# Side chains at the interface of a GreAB minibinder

The target is the transcription elongation factor GreAB from Shewanella.

Target sequence: MPTKAQLMQQLQAMLSVQRQTALDAAQVAHNDATNEQSVAETQYDTIGLEAAYLAHGQSQRVADIDAILQQLASLLLRDFSSDDNIALTAIITLEGGMTCWLLPACGGYKLSNDNIIVITPQSPLGKKLDGAMVNDTLDDGRKIISIS

Starting minibinder sequence: SEREEFRKIKKEIIEFFKELKKKFKEGKITEEEAFKEFDKFYKKINKKLKSERLKRIAFLFYVYYKFELQDFIRELIYN

The two are predicted to dock like this:
Amino acid sequence: MPTKAQLMQQLQAMLSVQRQTALDAAQVAHNDATNEQSVAETQYDTIGLEAAYLAHGQSQRVADIDAILQQLASLLLRDFSSDDNIALTAIITLEGGMTCWLLPACGGYKLSNDNIIVITPQSPLGKKLDGAMVNDTLDDGRKIISIS
Amino acid sequence: SEREEFRKIKKEIIEFFKELKKKFKEGKITEEEAFKEFDKFYKKINKKLKSERLKRIAFLFYVYYKFELQDFIRELIYN
């Protein structure tokens, strides 16, 4: 199994790809809007106005991803033993084989060839796991098998 | 006209996205199926478009709504 440092690097790389996708989309609309013909059409053109709206959404996406990257960069990755309560940065395996990583952001990201899924403490499963211990049984019947 | 084609495509995308979210929320499709259906829909729309400008706009819609779908699913299940 990859180390937490290796998993964090993978997560950051995935976010960087998504950031670049959003940035490229914003630049496409900008290039179209700054064309001399496109500028004139934008003043009277609903297509150009829609492009500008969509580009603004992508610029906001870039900013949101940058905030997440900054948050992850400052995160202290802890090692956990079976005597510890589950808390942020714990990797948990549940009965049935699900492995998840409790992080303050990026719920839904899948790591290590989709073998590990990120969840947040605010998610339905994250609320049940936060503060629990190995060998506790969740209200859906799954037992907490391991922590790391 | 290009304006009429744009109006039609925008409506079609918005209606498809609304229906896709509904299917997912109702459990009729999985997360993987939702993204596959969305990608298939975009390819279909892109093939229908005659104008390079409209193809660029369709790409902007695709990126925007793909992120929106990701957010919708993540907020519902994982966040």
């Amino acid at each position: 199994m990859p180390t937490k440092a290796q998993l964090m690097q993978q997560l950051q790389a995935m976010l960087s790809v998504q950031r670049q996708t959003a940035l490229d989309a914003a630049q496409v609309a900008h290039n179209d809007a700054t064309n001399e013909q496109s500028v004139a059409e934008t003043q009277y053109d609903t297509i150009g106005l829609e492009a500008a709206y969509l580009a603004h959404g992508q610029s906001q996406r870039v900013a949101d991803i940058d905030a997440i990257l900054q948050q992850l960069a400052s995160l202290l990755l802890r090692d956990f033993s079976s005597d510890d309560n589950i808390a942020l940065t714990a990797i948990i395996t549940l009965e049935g084989g699900m492995t998840c990583w409790l992080l303050p952001a990026c719920g839904g990201y899948k790591l290590s060839n989709d073998n590990i899924i990120v969840i947040t403490p605010q998610s339905p499963l994250g609320k049940k796991l936060d503060g629990a211990m190995v060998n506790d049984t969740l209200d859906d019947g799954r037992k907490i098998i391991s922590i790391s | 006209s290009e304006r009429e084609e744009f109006r039609k495509i925008k409506k079609e995308i918005i209606e498809f996205f609304k229906e896709l979210k509904k299917k997912f929320k109702e459990g009729k499709i999985t997360e993987e199926e939702a993204f596959k259906e969305f990608d298939k829909f975009y390819k279909k729309i892109n093939k229908k478009l005659k104008s390079e400008r409209l193809k660029r706009i369709a790409f902007l819609f695709y990126v925007y709504y793909k992120f929106e779908l990701q957010d919708f699913i993540r907020e519902l299940i994982y966040n």

Every structure and binding outcome described here is a computational prediction, and none has been measured experimentally.

## Along the binder's third helix

The first variant, E68P/R74Y, scores below the starting design, which remains the template for further substitutions. Both positions lie in the binder's helix 3. E68 forms a salt bridge with target R61, which proline only grazes. R74 lies against target G107 and Y109 and hydrogen-bonds to the latter; tyrosine covers these residues and G108 but loses the bond. Proline lacks the amide hydrogen needed for regular helical bonding and may strain the helix, although the two substitutions cannot be judged separately.

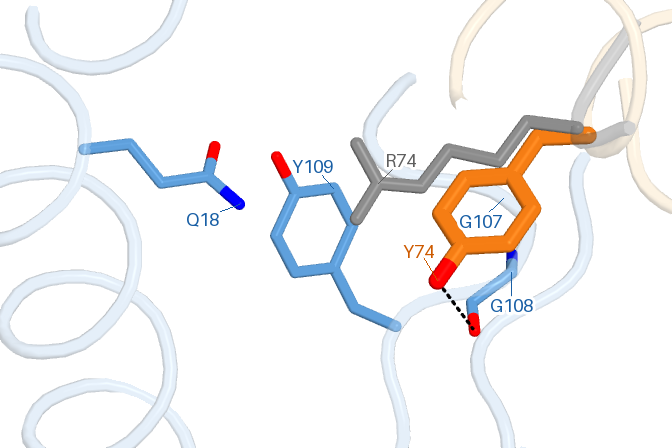
R74Y near target Q18, G107, G108 and Y109, with the old side chain in gray, the new one in orange and target residues in blue. These views use one predicted model apiece and draw its polar contacts as dashes; some don't hold up in repeat predictions, and the text doesn't count them.

I57M outperforms the template in silico and is carried forward. Isoleucine at this helix 3 position rests on target I47 and A51. Methionine keeps both contacts and also reaches E50, while binder R56, L60 and V63 give up some packing. A longer, unbranched side chain probably adapts better to this largely nonpolar patch.

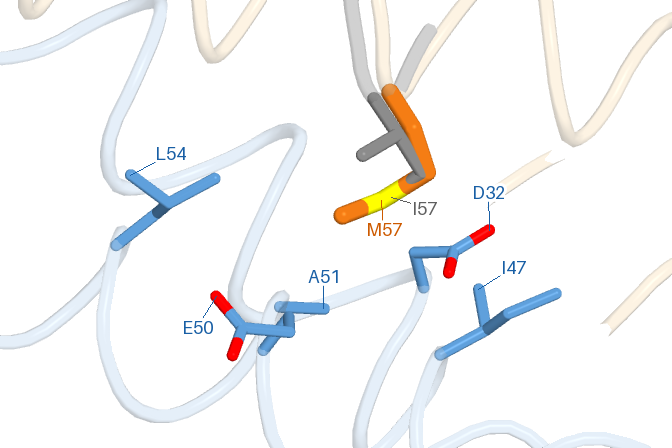
I57M with target D32, I47, E50, A51 and L54.

One helical turn along, F61L scores about level with the template, so phenylalanine stays. Either side chain meets target L54, suggesting that this contact needs a hydrophobic partner but not necessarily a ring.

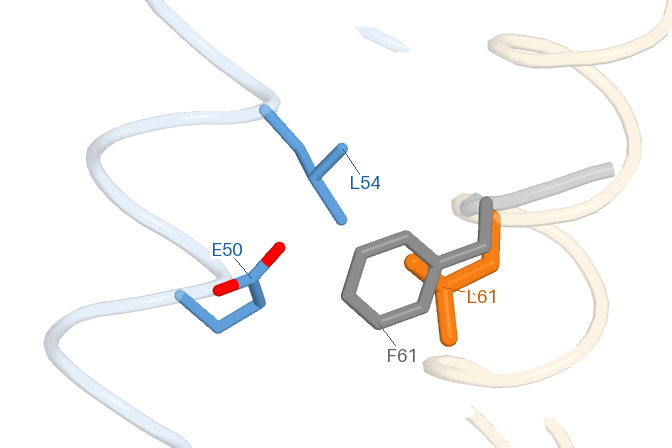
F61L beside target E50 and L54.

The variant I77Y scores above the template and replaces it. Near the end of helix 3, isoleucine and tyrosine alike make only glancing contact with target S123 and P124. The new packing appears far away, between binder R53 and target D32, so the local contacts do not explain the gain.

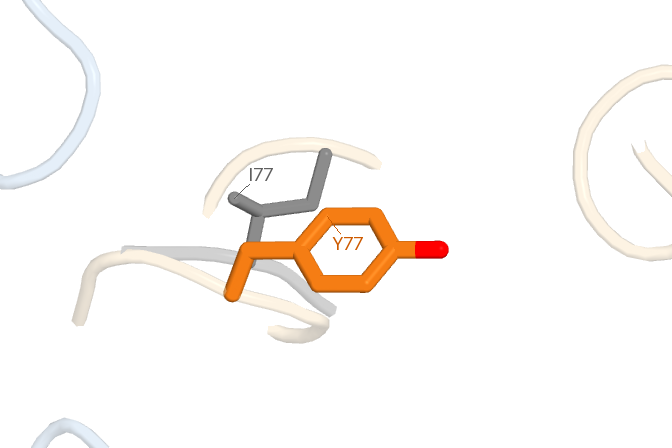
I77Y, with no target residue near enough to be drawn.

## The first helix and the middle of the third

R3N/Y64F outperforms the template in silico, and both substitutions are retained. In the binder's helix 1, R3 merely brushes target Y44, T46 and I47, whereas the shorter asparagine hydrogen-bonds to the backbone of Y44. In helix 3, removing the hydroxyl of Y64 leaves its contact with target L54 intact, and binder R56 regains its packing against target V28. A well-placed amide or a less polar ring beside leucine could each help, but neither is tested alone.

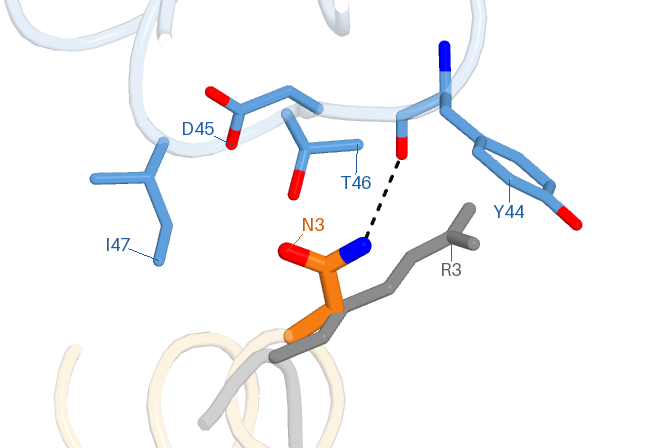
R3N next to target Y44, D45, T46 and I47.

With K18E, the score is essentially unchanged and the template stands. Neither lysine nor glutamate at this helix 1 position has a lasting contact with the target, which probably explains why reversing the charge matters so little.

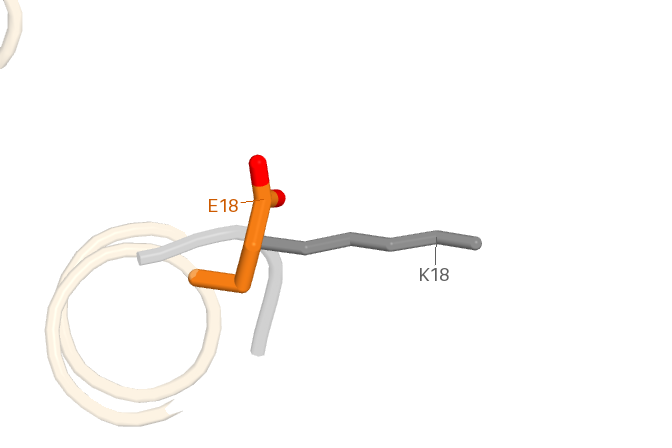
K18E, with no target residue within drawing range.

V63I scores on a par with the template and is not adopted. The added carbon shifts this helix 3 residue's contact from target A25 to T21, one turn away on the same target helix. One small contact appears to be as useful as the other.

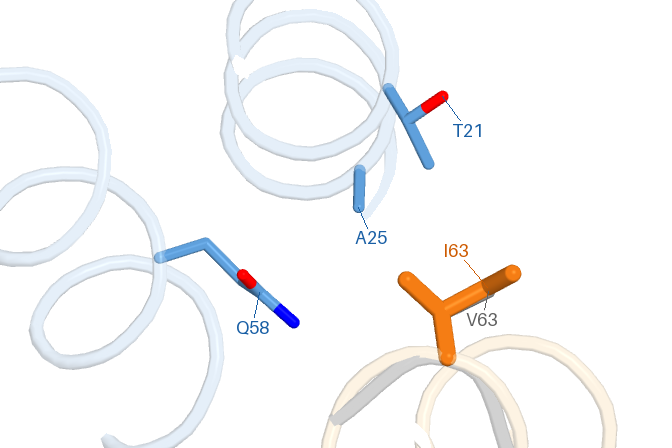
V63I facing target T21, A25 and Q58.

## Around the target's charged residues and alanines

F67K scores far below the template and is dropped. The phenylalanine, in helix 3, lies among target Q18, T21, A22, Q58 and R61. Lysine keeps only the contact with R61, placing one positive charge close to another. Binder D71 also loses its salt bridge to R61, and binder R74 its hydrogen bond to target Y109. Charge repulsion, with nothing to replace the lost packing, is a likely cause.

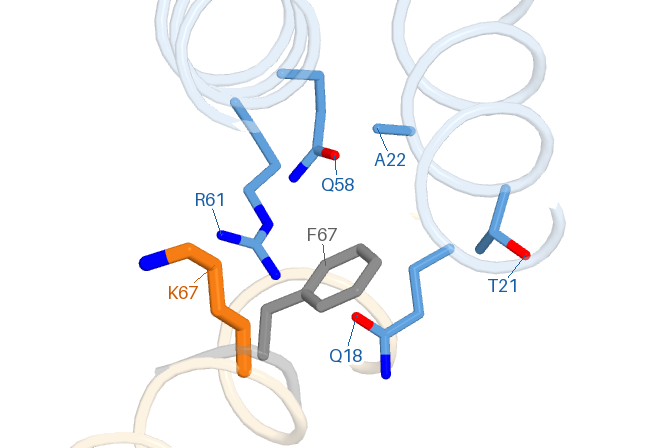
F67K among target Q18, T21, A22, Q58 and R61.

The substitution R56F underperforms in silico, leaving the template as it is. Arginine does two jobs at this helix 3 position: its aliphatic stem lies against target V28, and its charged tip pairs with target D32. Phenylalanine touches both but cannot form the salt bridge, and the packing of binder R53 and L60 is disturbed. The result suggests that an exposed carboxylate is better met by a positive charge than by a nonpolar ring.

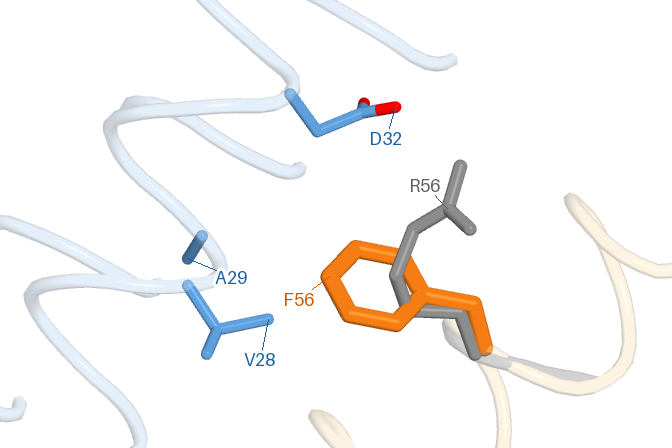
R56F against target V28, A29 and D32.

K10R neither gains nor loses appreciably, and lysine is kept. From helix 1, both side chains rest against target E50 and form a salt bridge with it. Either long, basic residue seems adequate.

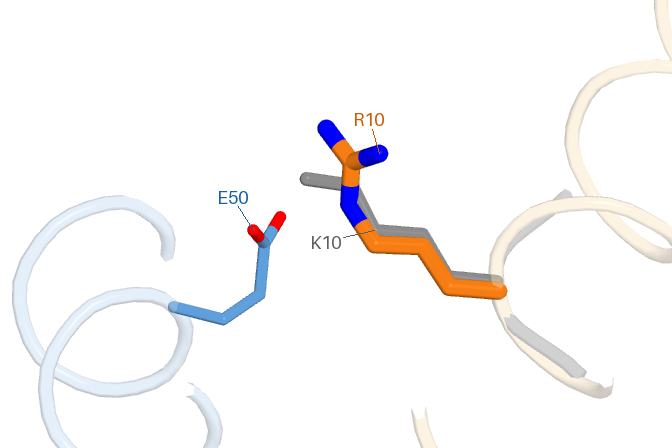
K10R beside target E50.

The pair I9V/F17Y also scores close to the template and is set aside. These helix 1 positions make no persistent contact with the target before or after substitution, and the binder's fold appears to tolerate such conservative changes.

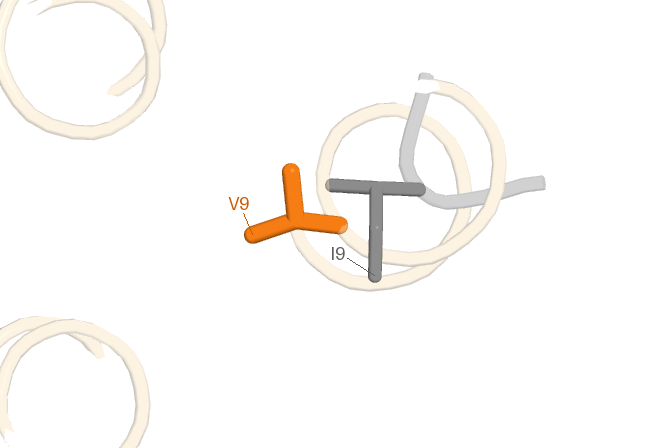
I9V, with no target residue close enough to appear.

L60F underperforms by a wide margin in silico and is discarded. Leucine projects from helix 3 toward target A25, V28 and A29. Phenylalanine keeps the alanines but exchanges V28 for L54. Along the helix, binder M57 loses target E50 and binder F67 loses target Q58, although binder V63 gains target T21. Alanines let a partner approach closely, and the larger, rigid ring probably disturbs that fit enough to shift its neighbors.

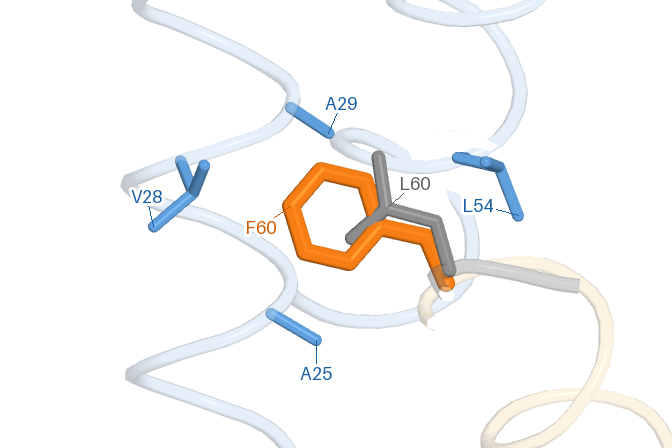
L60F amid target A25, V28, A29 and L54.

E68A scores much like the template, which is retained. Alanine gives up the salt bridge to target R61 and scarcely reaches that residue, so the ion pair looks dispensable. This also clarifies E68P/R74Y: its decline more likely comes from the proline itself or from replacing binder R74 than from losing the glutamate's charge.

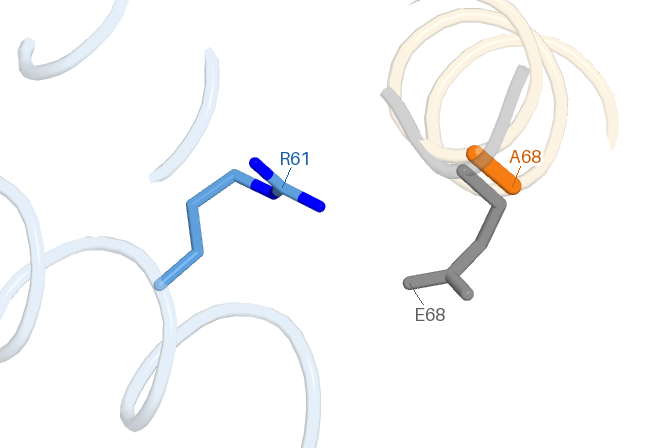
E68A near target R61.

## The third helix's nonpolar face and C-terminal end

For F61L/D71F, the score again holds about steady, and neither substitution is kept. In this template, binder F61 touches target E50 as well as L54, while leucine touches only L54. Replacing binder D71 removes its salt bridge to target R61, and the new phenylalanine finds no regular partner. Since F61L alone is neutral, this ion pair also appears expendable, at least while binder E68 is present.

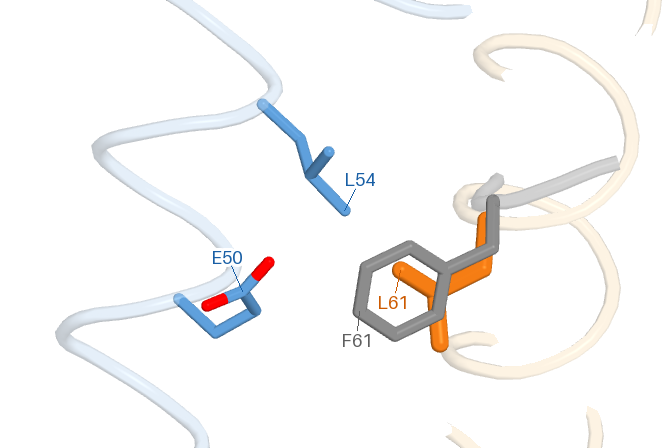
The F61L substitution of this pair, with target E50 and L54.

K18E/E75N scores no differently to speak of, so the template is unchanged. Position 18 in helix 1 and position 75 in helix 3 stay out of sustained contact with the target. Binder Y78 picks up a contact with target I119, without evident benefit.

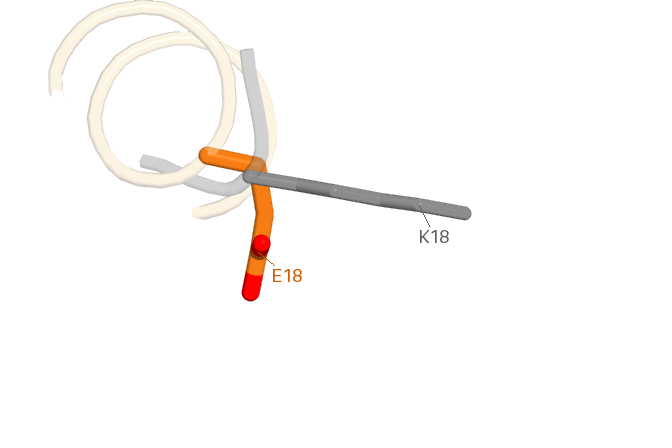
The K18E substitution of this pair, with no target residue near enough to show.

V63A/Y78A scores well below the template, a large decline, and is not carried forward. Alanine at binder position 63 only skims target A25, which valine contacts firmly. Binder Y78, at the end of helix 3, lies across target G107, G108 and I117, and its backbone hydrogen-bonds with target T120. Alanine there retains only G107, and binder R74 loses its hold on G107 and its bond to Y109. Glycines leave the target backbone open to a flat ring, so removing tyrosine is plausibly costly, but V63A may share the blame.

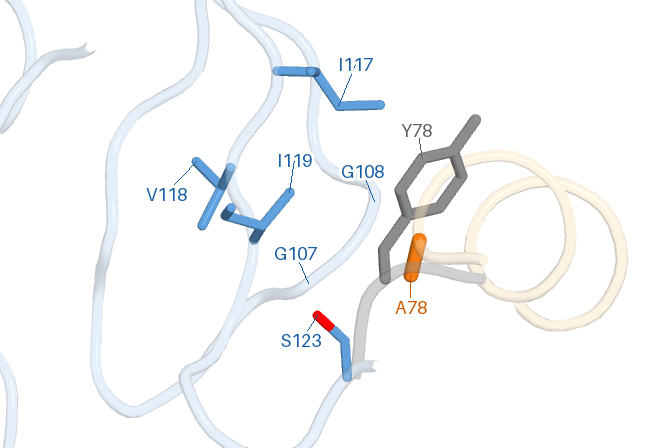
Y78A beside target G107, G108, I117, V118, I119 and S123.

The combination V63I/F67Q scores roughly even with the template and does not replace it. As before, the isoleucine moves from target A25 to T21. Glutamine at binder position 67 sheds most of the ring's packing but hydrogen-bonds to target Q58 and R61 and still lies against R61. Because V63I alone is neutral, these bonds seem to compensate for the ring. The contrast with F67K suggests that the site accepts a polar residue that complements arginine, but not one that repels it.

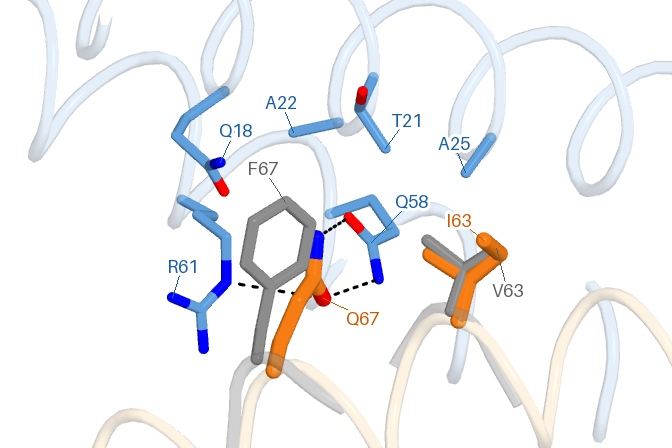
F67Q and V63I with target Q18, T21, A22, A25, Q58 and R61.

F61L, now applied alone to the current template, scores about the same, and phenylalanine remains. Leucine keeps target L54 and lets go of E50, while binder R53 and R56 lose some packing. The agreement with the earlier F61L variants suggests that the E50 contact from this position adds little.

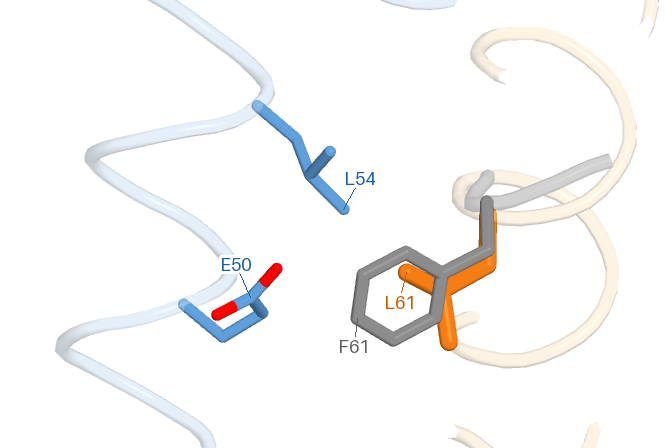
F61L on the current template, next to target E50 and L54.

## What the target asks of a binder

The best design carries R3N, I57M, Y64F and I77Y. It scores far above the starting design, and its interface is predicted with confidence.

Final minibinder sequence: SENEEFRKIKKEIIEFFKELKKKFKEGKITEEEAFKEFDKFYKKINKKLKSERLKRMAFLFYVFYKFELQDFIRELYYN

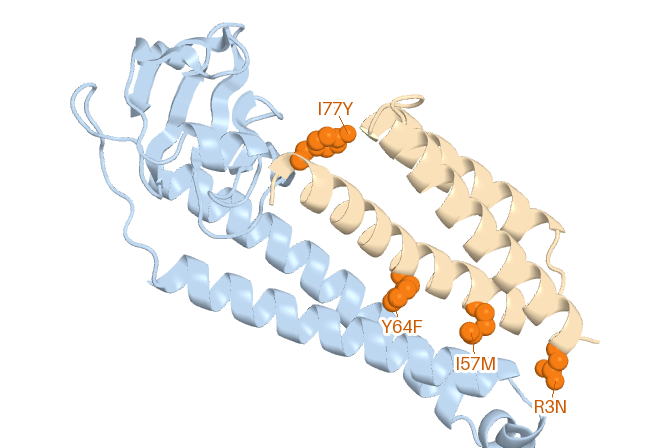
The final complex, with the target in pale blue, the binder in pale orange and the side chains that differ from the start as orange spheres.

The predictions favor a binder helix with a closely fitted nonpolar face against the target's helices. Binder position 57 does better with flexible methionine than with isoleucine over target I47, E50 and A51. Position 60 favors leucine over phenylalanine against target A25, V28 and A29. Nearby there is more latitude: position 61 accepts phenylalanine or leucine, and position 63 valine or isoleucine. Position 67 takes phenylalanine or, apparently, a hydrogen-bonding glutamine.

Among the charged residues, the predictions favor keeping binder R56 opposite target D32, and either lysine or arginine at binder position 10 opposite target E50. The salt bridges from binder E68 and D71 to target R61 each appear optional, although they are never removed together. Binder N3, which bonds to the backbone of target Y44, and binder F64, against target L54, are favored as a pair. Tyrosine is preferred to isoleucine at binder position 77, for reasons the contacts leave open. Binder R74 and Y78 are worth preserving over the target's G107 to Y109 segment, though each is replaced only alongside another substitution.

The predictions argue against an aromatic ring at binder position 60, a nonpolar ring in place of R56, and lysine at position 67 beside target R61. With less certainty about the individual causes, they also discourage proline within helix 3 and trimming positions 63 and 78 to alanine.